Reading a nanobody interface on a DUF192 protein

The starting design is a 121-residue nanobody modelled against a DUF192 domain-containing protein from Spiribacter sp. 2438. Every structure and every change in binding described here comes from computation, not experiment.

Target sequence: MPEPRGSAVSWRRLKRLTLVSTREPGRSLKVYRARSFQDRLVGLLGTKHPPEANEALMLSPAGSVHTIGMRYPLTLVYLAADWRVLAIHPAIPPGRVIRAPRGAGHCLEMNPAPVWCPTAGEQLQEAMTPP

Starting nanobody: QVQLVESGGGLVQAGGSLRLSCAASGRTSGIIAYGWFRQAPGKEREFVAVVERILGRTDYAHSVKGRFTISRDNAKNTVYLQMNSLKPEDTAVYYCAVLDGFGAPNPKWYWGQGTQVTVSS

Predicted structure:
């Protein structure tokens, strides 16, 4: 097996789920969920490349977040506890602090130019495991 | 790297209060969190409290929640632990710690020397 590039990326070892659009069939994100205080604090810090355009790191729970120390921009998507999209902050450069919207439960940290970005007010849903 | 100087430990009666301080110096620009841990005789070191450097969010061990308060002063690179309603089971060596973001994505805790807290009945 060839050695993977970017082998220092530990956040892809986090538990994974798929979030899907209820508005646009076929649109989905591969989401890695950070739950511990340390995983949420570290986030994507120290990585050289953003998530792939169909990936996200989700901070759960989430309040305000920052991009201080990041090496690339991020698109941030805030979700309510039930996966409703509350706010979108496209391509935030490093060195910023973003305040959580009212009702925030989670925050997705995504590629600055994702293949699909959820829209405010949209309901997302966790994909079910096939039988 | 980073040096940690702890202070404020000592002997206190049950029900009393004590305030621990820890000043970080050296390569402090990479600090992303401050923490307090403790180790009682014959026991493993356990988590007590943590505070994020930038956003100031906190987390606590269940056994101290409501009694202990962690805080930090970023201008002084200093973390504090206010310990109220102390109990004999709080007796331990308390360690200041910093989480150094330079080791990201796999950061490591760096520890102080510890300060003894003894709570008598």
């Amino acid at each position: 097996m060839p050695e993977p590039r970017g082998s220092a990326v530990s956040w892809r070892r986090l538990k994974r789920l798929t979030l899907v659009s209820t508005r646009e069939p076929g649109r989905s994100l591969k989401v890695y969920r950070a739950r511990s205080f340390q995983d949420r604090l570290v986030g994507l810090l120290g990585t050289k490349h953003p998530p792939e355009a169909n990936e996200a790191l989700m901070l759960s729970p989430a309040g305000s977040v920052h991009t201080i120390g990041m090496r690339y921009p991020l698109t941030l998507v805030y979700l309510a506890a039930d996966w409703r999209v509350l706010a979108i902050h496209p391509a935030i450069p490093p060195g910023r602090v973003i305040r959580a919207p009212r009702g925030a439960g989670h925050c997705l940290e995504m590629n600055p130019a994702p293949v699909w970005c959820p829209t405010a007010g949209e309901q997302l849903q966790e994909a079910m495991t096939p039988p | 790297q980073v040096q940690l100087v702890e202070s404020g430990g000592g002997l206190v009666q049950a029900g009393g209060s004590l305030r621990l301080s820890c000043a970080a110096s050296g390569r402090t620009s990479g600090i992303i969190a401050y923490g307090w841990f403790r180790q009682a005789p014959g026991k493993e070191r356990e988590f007590v409290a943590v505070v994020e450097r930038i956003l100031g969010r906190t987390d606590y061990a269940h056994s101290v929640k409501g009694r202990f308060t962690i805080s930090r002063d970023n201008a002084k690179n200093t973390v504090y632990l206010q310990m109220n309603s102390l109990k004999p089971e709080d007796t331990a060596v308390y360690y200041c710690a910093v989480l150094d973001g330079f080791g990201a994505p796999n950061p490591k805790w760096y520890w102080g020397q510890g300060t003894q807290v003894t709570v008598s009945s």

Residues are numbered sequentially along each chain, not by an antibody scheme. In the binder's CDR2, V50, E52 and D59 gather around the target's helical F37, I54 and L55 lie against the target loop holding V65, H66 and I68, and R57 hydrogen-bonds to the backbone of target S64. I32 in CDR1 rests on target L41 and L45. From CDR3, L99, W109, P107 and A104 reach target Q38, V42 and L45.

Each mutation is in the binder, and each mutant is built on and compared with the incumbent, the best design so far.

Will R57N with L99W let the binder engage the target more strongly? Prediction: no, much less strongly. N57 lacks the arginine's hydrogen bond to target S64. W99 spreads from target Q38 onto P4, L41 and V42, but the pose shifts, and the wider contact does not rescue the pair.

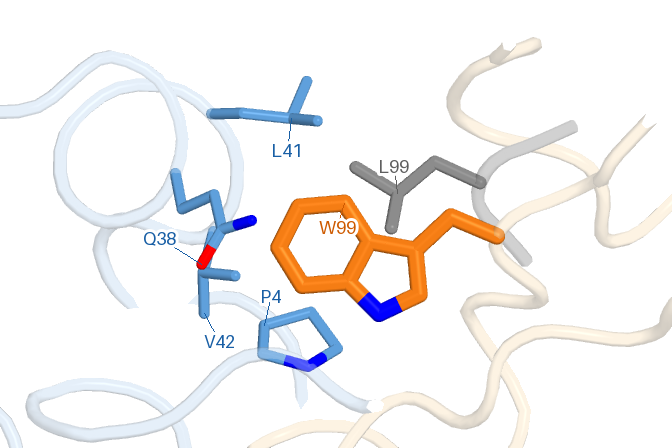
L99W beside target P4, Q38, L41 and V42, with the old side chain gray, the new one orange and target residues blue. Each close-up shows one of several predicted models, with close polar atoms joined by dashes; the description keeps to bonds found in a majority of the models.

Does R57G with P105E, in CDR3, make the binder bind better? Prediction: no, it binds worse. Glycine has no side chain to reach target S64, and E105, like the proline, only grazes the target. The binder also loses its packing on target Q38 and L45 through L99 and A104.

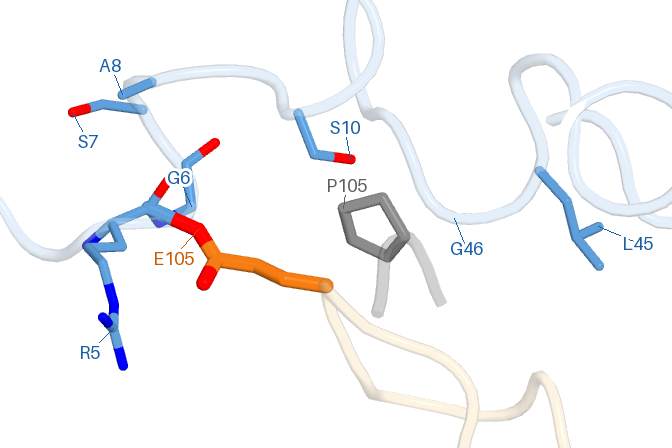
P105E near target R5, G6, A8, L45 and G46.

Keep or toss I32V with P105K? Prediction: toss; binding worsens. The shorter V32 holds target L45 but lets go of L41, while K105 merely brushes target G46. The pose shifts and other contacts are reshuffled, so neither mutation can be singled out.

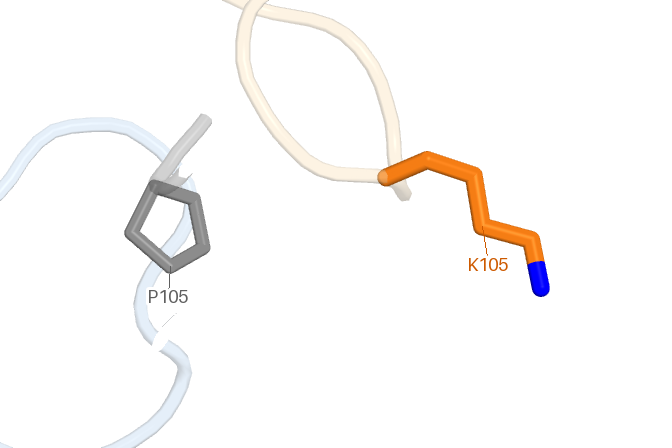
P105K, with the old binder laid onto the new pose and no target residue close enough to draw.

How would you characterise binding after I54G with R57Y? Prediction: greatly impaired. The pair removes the isoleucine that covers target H66 and I68 and the arginine that bonds to target S64. The mutant cannot be placed reliably, so its contacts are unknown.

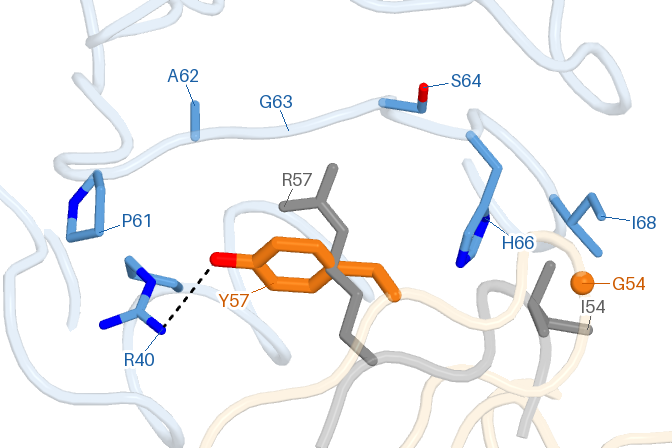
I54G and R57Y with target G63, S64, H66 and I68.

Is L99W with N106D, both in CDR3, affinity-enhancing, reducing or neutral? Prediction: affinity-reducing. W99 adds target L41 and V42 to the leucine's contact with Q38, while position 106 stays at the fringe. The contacts do not explain the loss, though both mutants carrying W99 fall behind, hinting that it is too bulky.

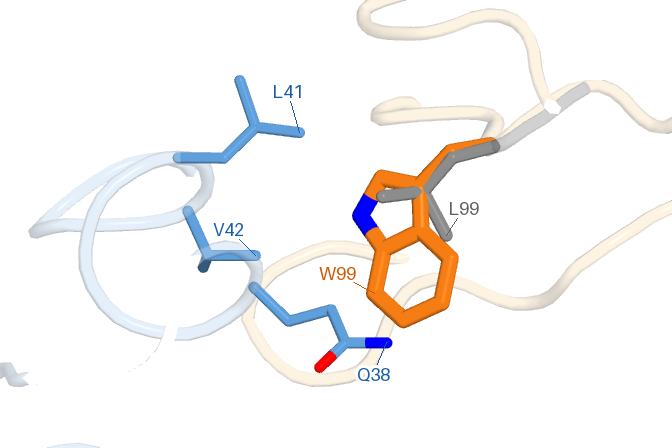
L99W against target Q38, L41 and V42.

Does L55F with N106W loosen the binder's hold? Prediction: no, the hold becomes firmer. F55 keeps the leucine's contacts with target V65 and H66 and adds S64 and V97. W106 settles on target G46, whereas the asparagine only skimmed S10. Broad rings plausibly cover these loops better, though the credit cannot be divided. The pose shifts, moving binder I32 from target L41 and L45 to H66. This mutant becomes the incumbent.

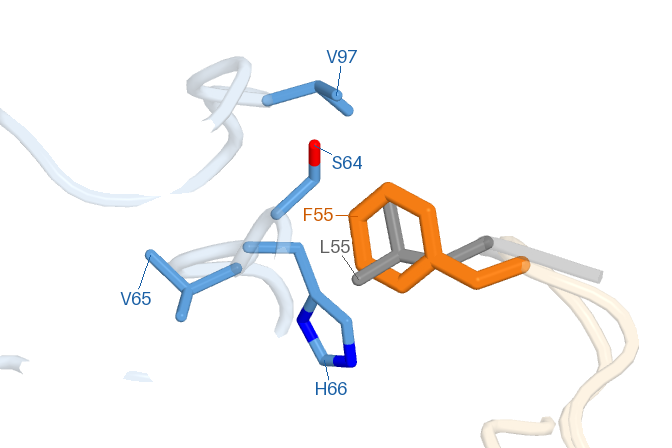
L55F against target S64, V65, H66 and V97.

Will L99S strengthen the engagement? Prediction: no, it weakens it. In the incumbent, binder L99 leans on the target's helical L41. The small, polar serine finds no lasting contact and the pose moves, suggesting that the helix needs a nonpolar partner here.

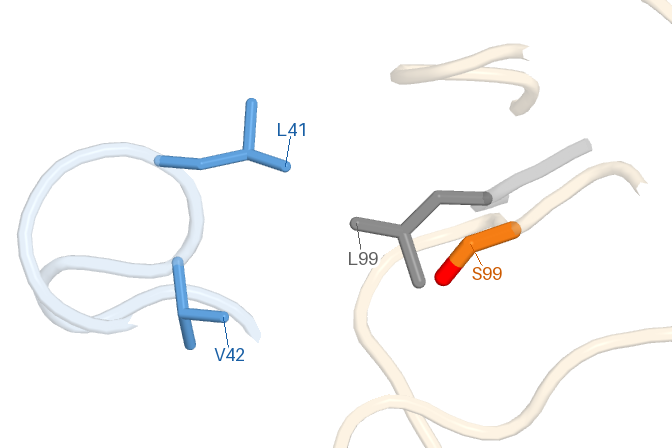
L99S near target L41 and V42.

Does F55D with P107T improve binding? Prediction: no, it binds far worse, and no trustworthy pose emerges. Binder P107 only grazes target V42, whereas F55 covers four target residues. Putting a charge beside the target's V65 and V97 is the likelier cause, though it is not tested alone.

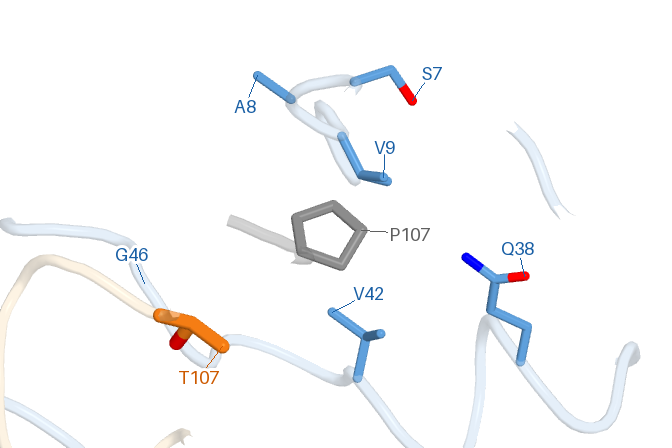
P107T, laid onto the earlier design's pose, near target Q38, V42 and G46.

Keep or toss I54L with T58S, both in CDR2? Prediction: either; binding is about the same. L54 retains target H66 and trades I68 for V97, one nonpolar partner for another. Position 58 hardly reaches target F37 with either side chain. The incumbent stays.

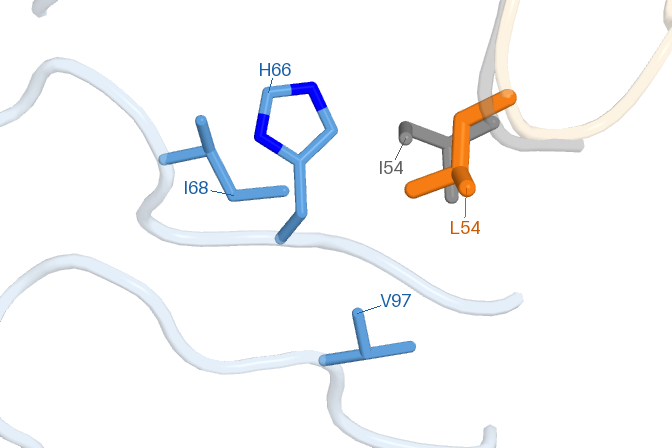
I54L among target H66, I68 and V97.

What is the binding outcome of W106F? Prediction: improved binding. The tryptophan lies on target G46, while the phenylalanine lies on target R5. The smaller ring may fit more easily between these loops, although the exchange of contacts alone does not explain the gain. F106 joins the incumbent.

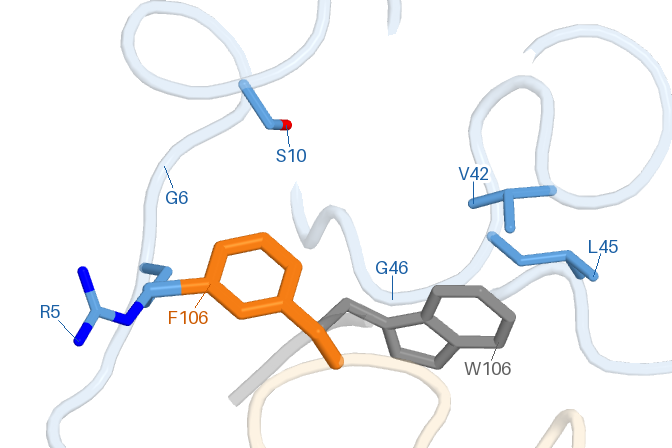
W106F near target R5, V42, L45 and G46.

Would you call F55L with F102I, in CDR3, affinity-enhancing, reducing or neutral? Prediction: strongly affinity-reducing. Returning to leucine at 55 gives up target S64 and V97, while I102 still meets target G69 as the phenylalanine does. That points toward the lost ring at 55, without clearing position 102.

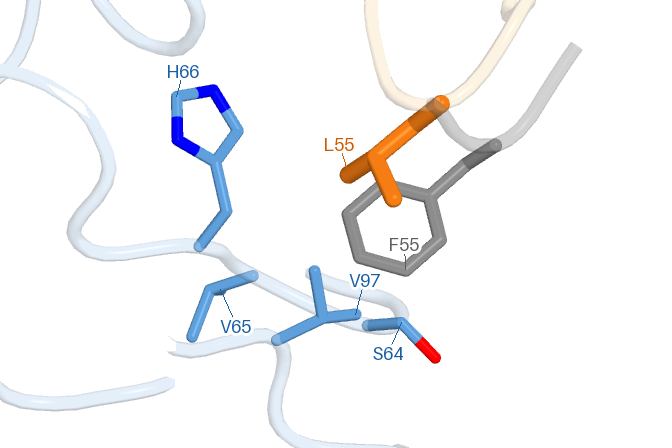
F55L beside target S64, V65, H66 and V97.

Does P105R reduce the hold on the target? Prediction: no, the hold is essentially unaffected. The proline just skirts target G46 and R71, and the arginine keeps no stable contact, so this position seems to contribute little. P105 remains.

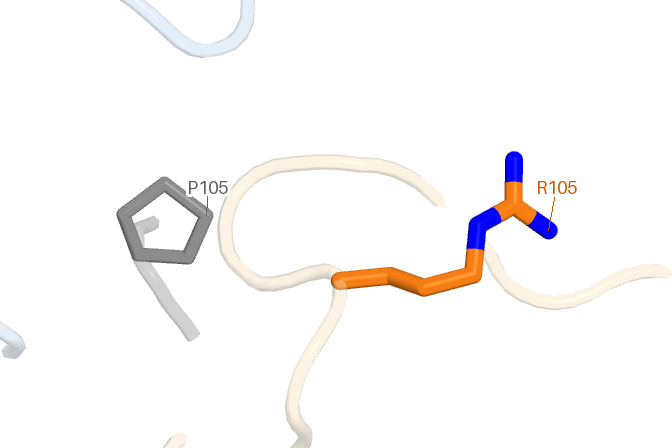
P105R, with the old binder laid onto the new pose and no target residue within drawing range.

Will R57K let the binder engage more strongly? Prediction: no, less strongly. Lysine keeps the positive charge and the packing on target F37, but loses the hydrogen bond to the backbone of target S64. With no second mutation to confuse matters, this suggests that arginine's longer reach and hydrogen-bonding guanidinium group matter beyond its charge.

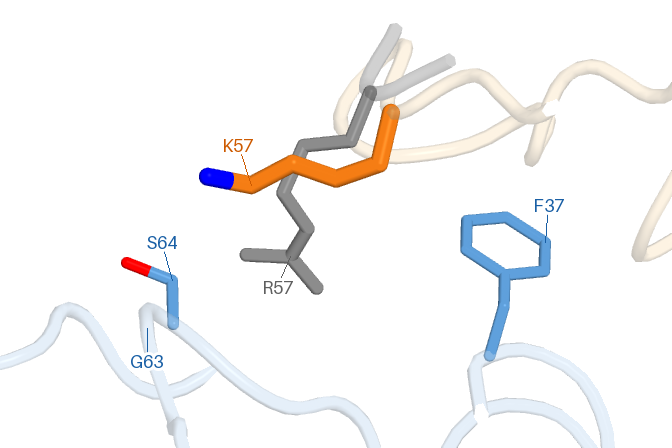
R57K beside target F37, G63 and S64.

Does T58V with P105H make the binder bind better? Prediction: no, binding stays about the same. V58 is as marginal at target F37 as the threonine, and H105 only brushes target G46. Side chains at the rim have little to gain or lose, and neither mutation is retained.

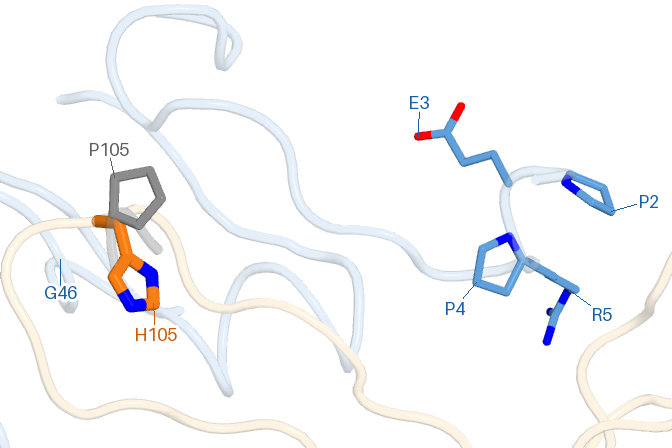
P105H near target P2, E3, P4, R5 and G46.

Keep or toss F55W with F102Y? Prediction: keep; binding improves. W55 holds target S64, V65 and V97, exchanges H66 for R99, and gains a hydrogen bond to the backbone of V65. Tryptophan's ring NH can donate such a bond, which phenylalanine cannot. Y102 adds target I68 to the contact with G69. Either or both may supply the gain, and both enter the incumbent.

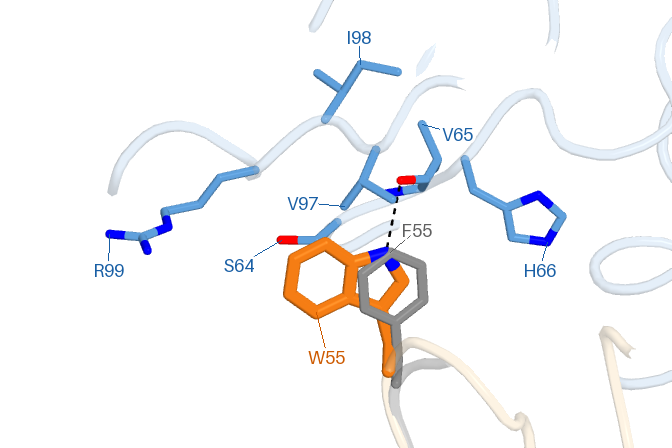
F55W among target S64, V65, V97 and R99.

How would you characterise binding after D59S? Prediction: greatly impaired, with no dependable pose. Binder D59 packs against target F37, a modest contact that does not account for so large a loss. The aspartate might also help organise CDR2, but that is conjecture.

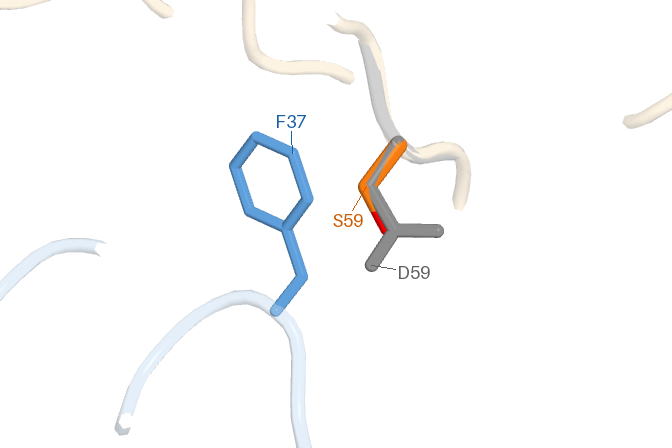
D59S, laid onto the earlier design's pose, beside target F37.

Is W55H affinity-enhancing, reducing or neutral? Prediction: strongly affinity-reducing, and again the pose is too uncertain to read. Histidine offers a ring and an NH, but is smaller and more polar than tryptophan. It probably cannot cover the surface formed by target V65, V97 and R99.

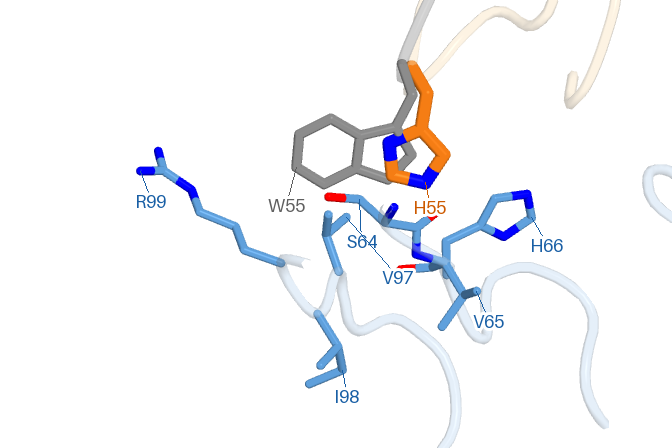
W55H with target S64, V65, V97 and R99.

The best design overall carries L55W, F102Y and N106F. It is predicted to bind far better than the starting nanobody, and its interface is modelled with confidence.

Final nanobody: QVQLVESGGGLVQAGGSLRLSCAASGRTSGIIAYGWFRQAPGKEREFVAVVERIWGRTDYAHSVKGRFTISRDNAKNTVYLQMNSLKPEDTAVYYCAVLDGYGAPFPKWYWGQGTQVTVSS

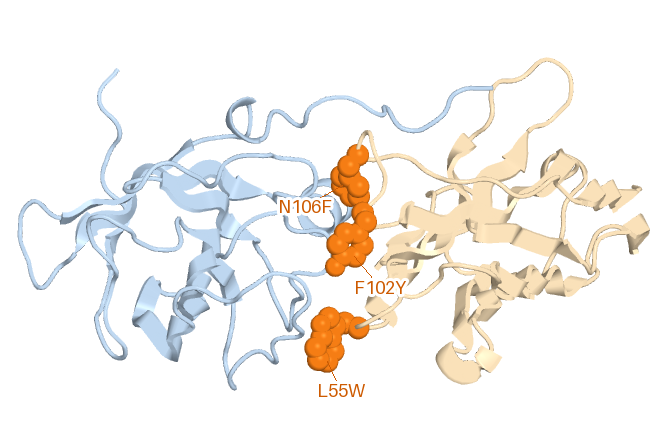
The whole final complex, with the target pale blue, the binder pale orange and the side chains that differ from the start as orange spheres.

The predictions favor a large, mostly nonpolar ring at binder position 55, with tryptophan in the best design covering target S64, V65, V97 and R99 and bonding to the V65 backbone. They favor arginine at 57 for the backbone of target S64, and aspartate at 59, which surrounds target F37 together with V50, E52 and R57. Medium-sized nonpolar residues suit 54, by target I68 and V97, and 99, on target L41. Phenylalanine is preferred to tryptophan at 106, where it finally rests on target V42, L45 and G46. Tyrosine at 102 fits over target I68 and G69, though its own contribution is never isolated.

Binder positions 58 and 105 tolerate some variation without predicted benefit. The clearest things to avoid are histidine at 55, serine at 59 or 99, and replacing R57, even with lysine. Tryptophan at 99, glycine at 54 and aspartate or leucine at 55 also look unfavorable, on the weaker evidence of paired mutations.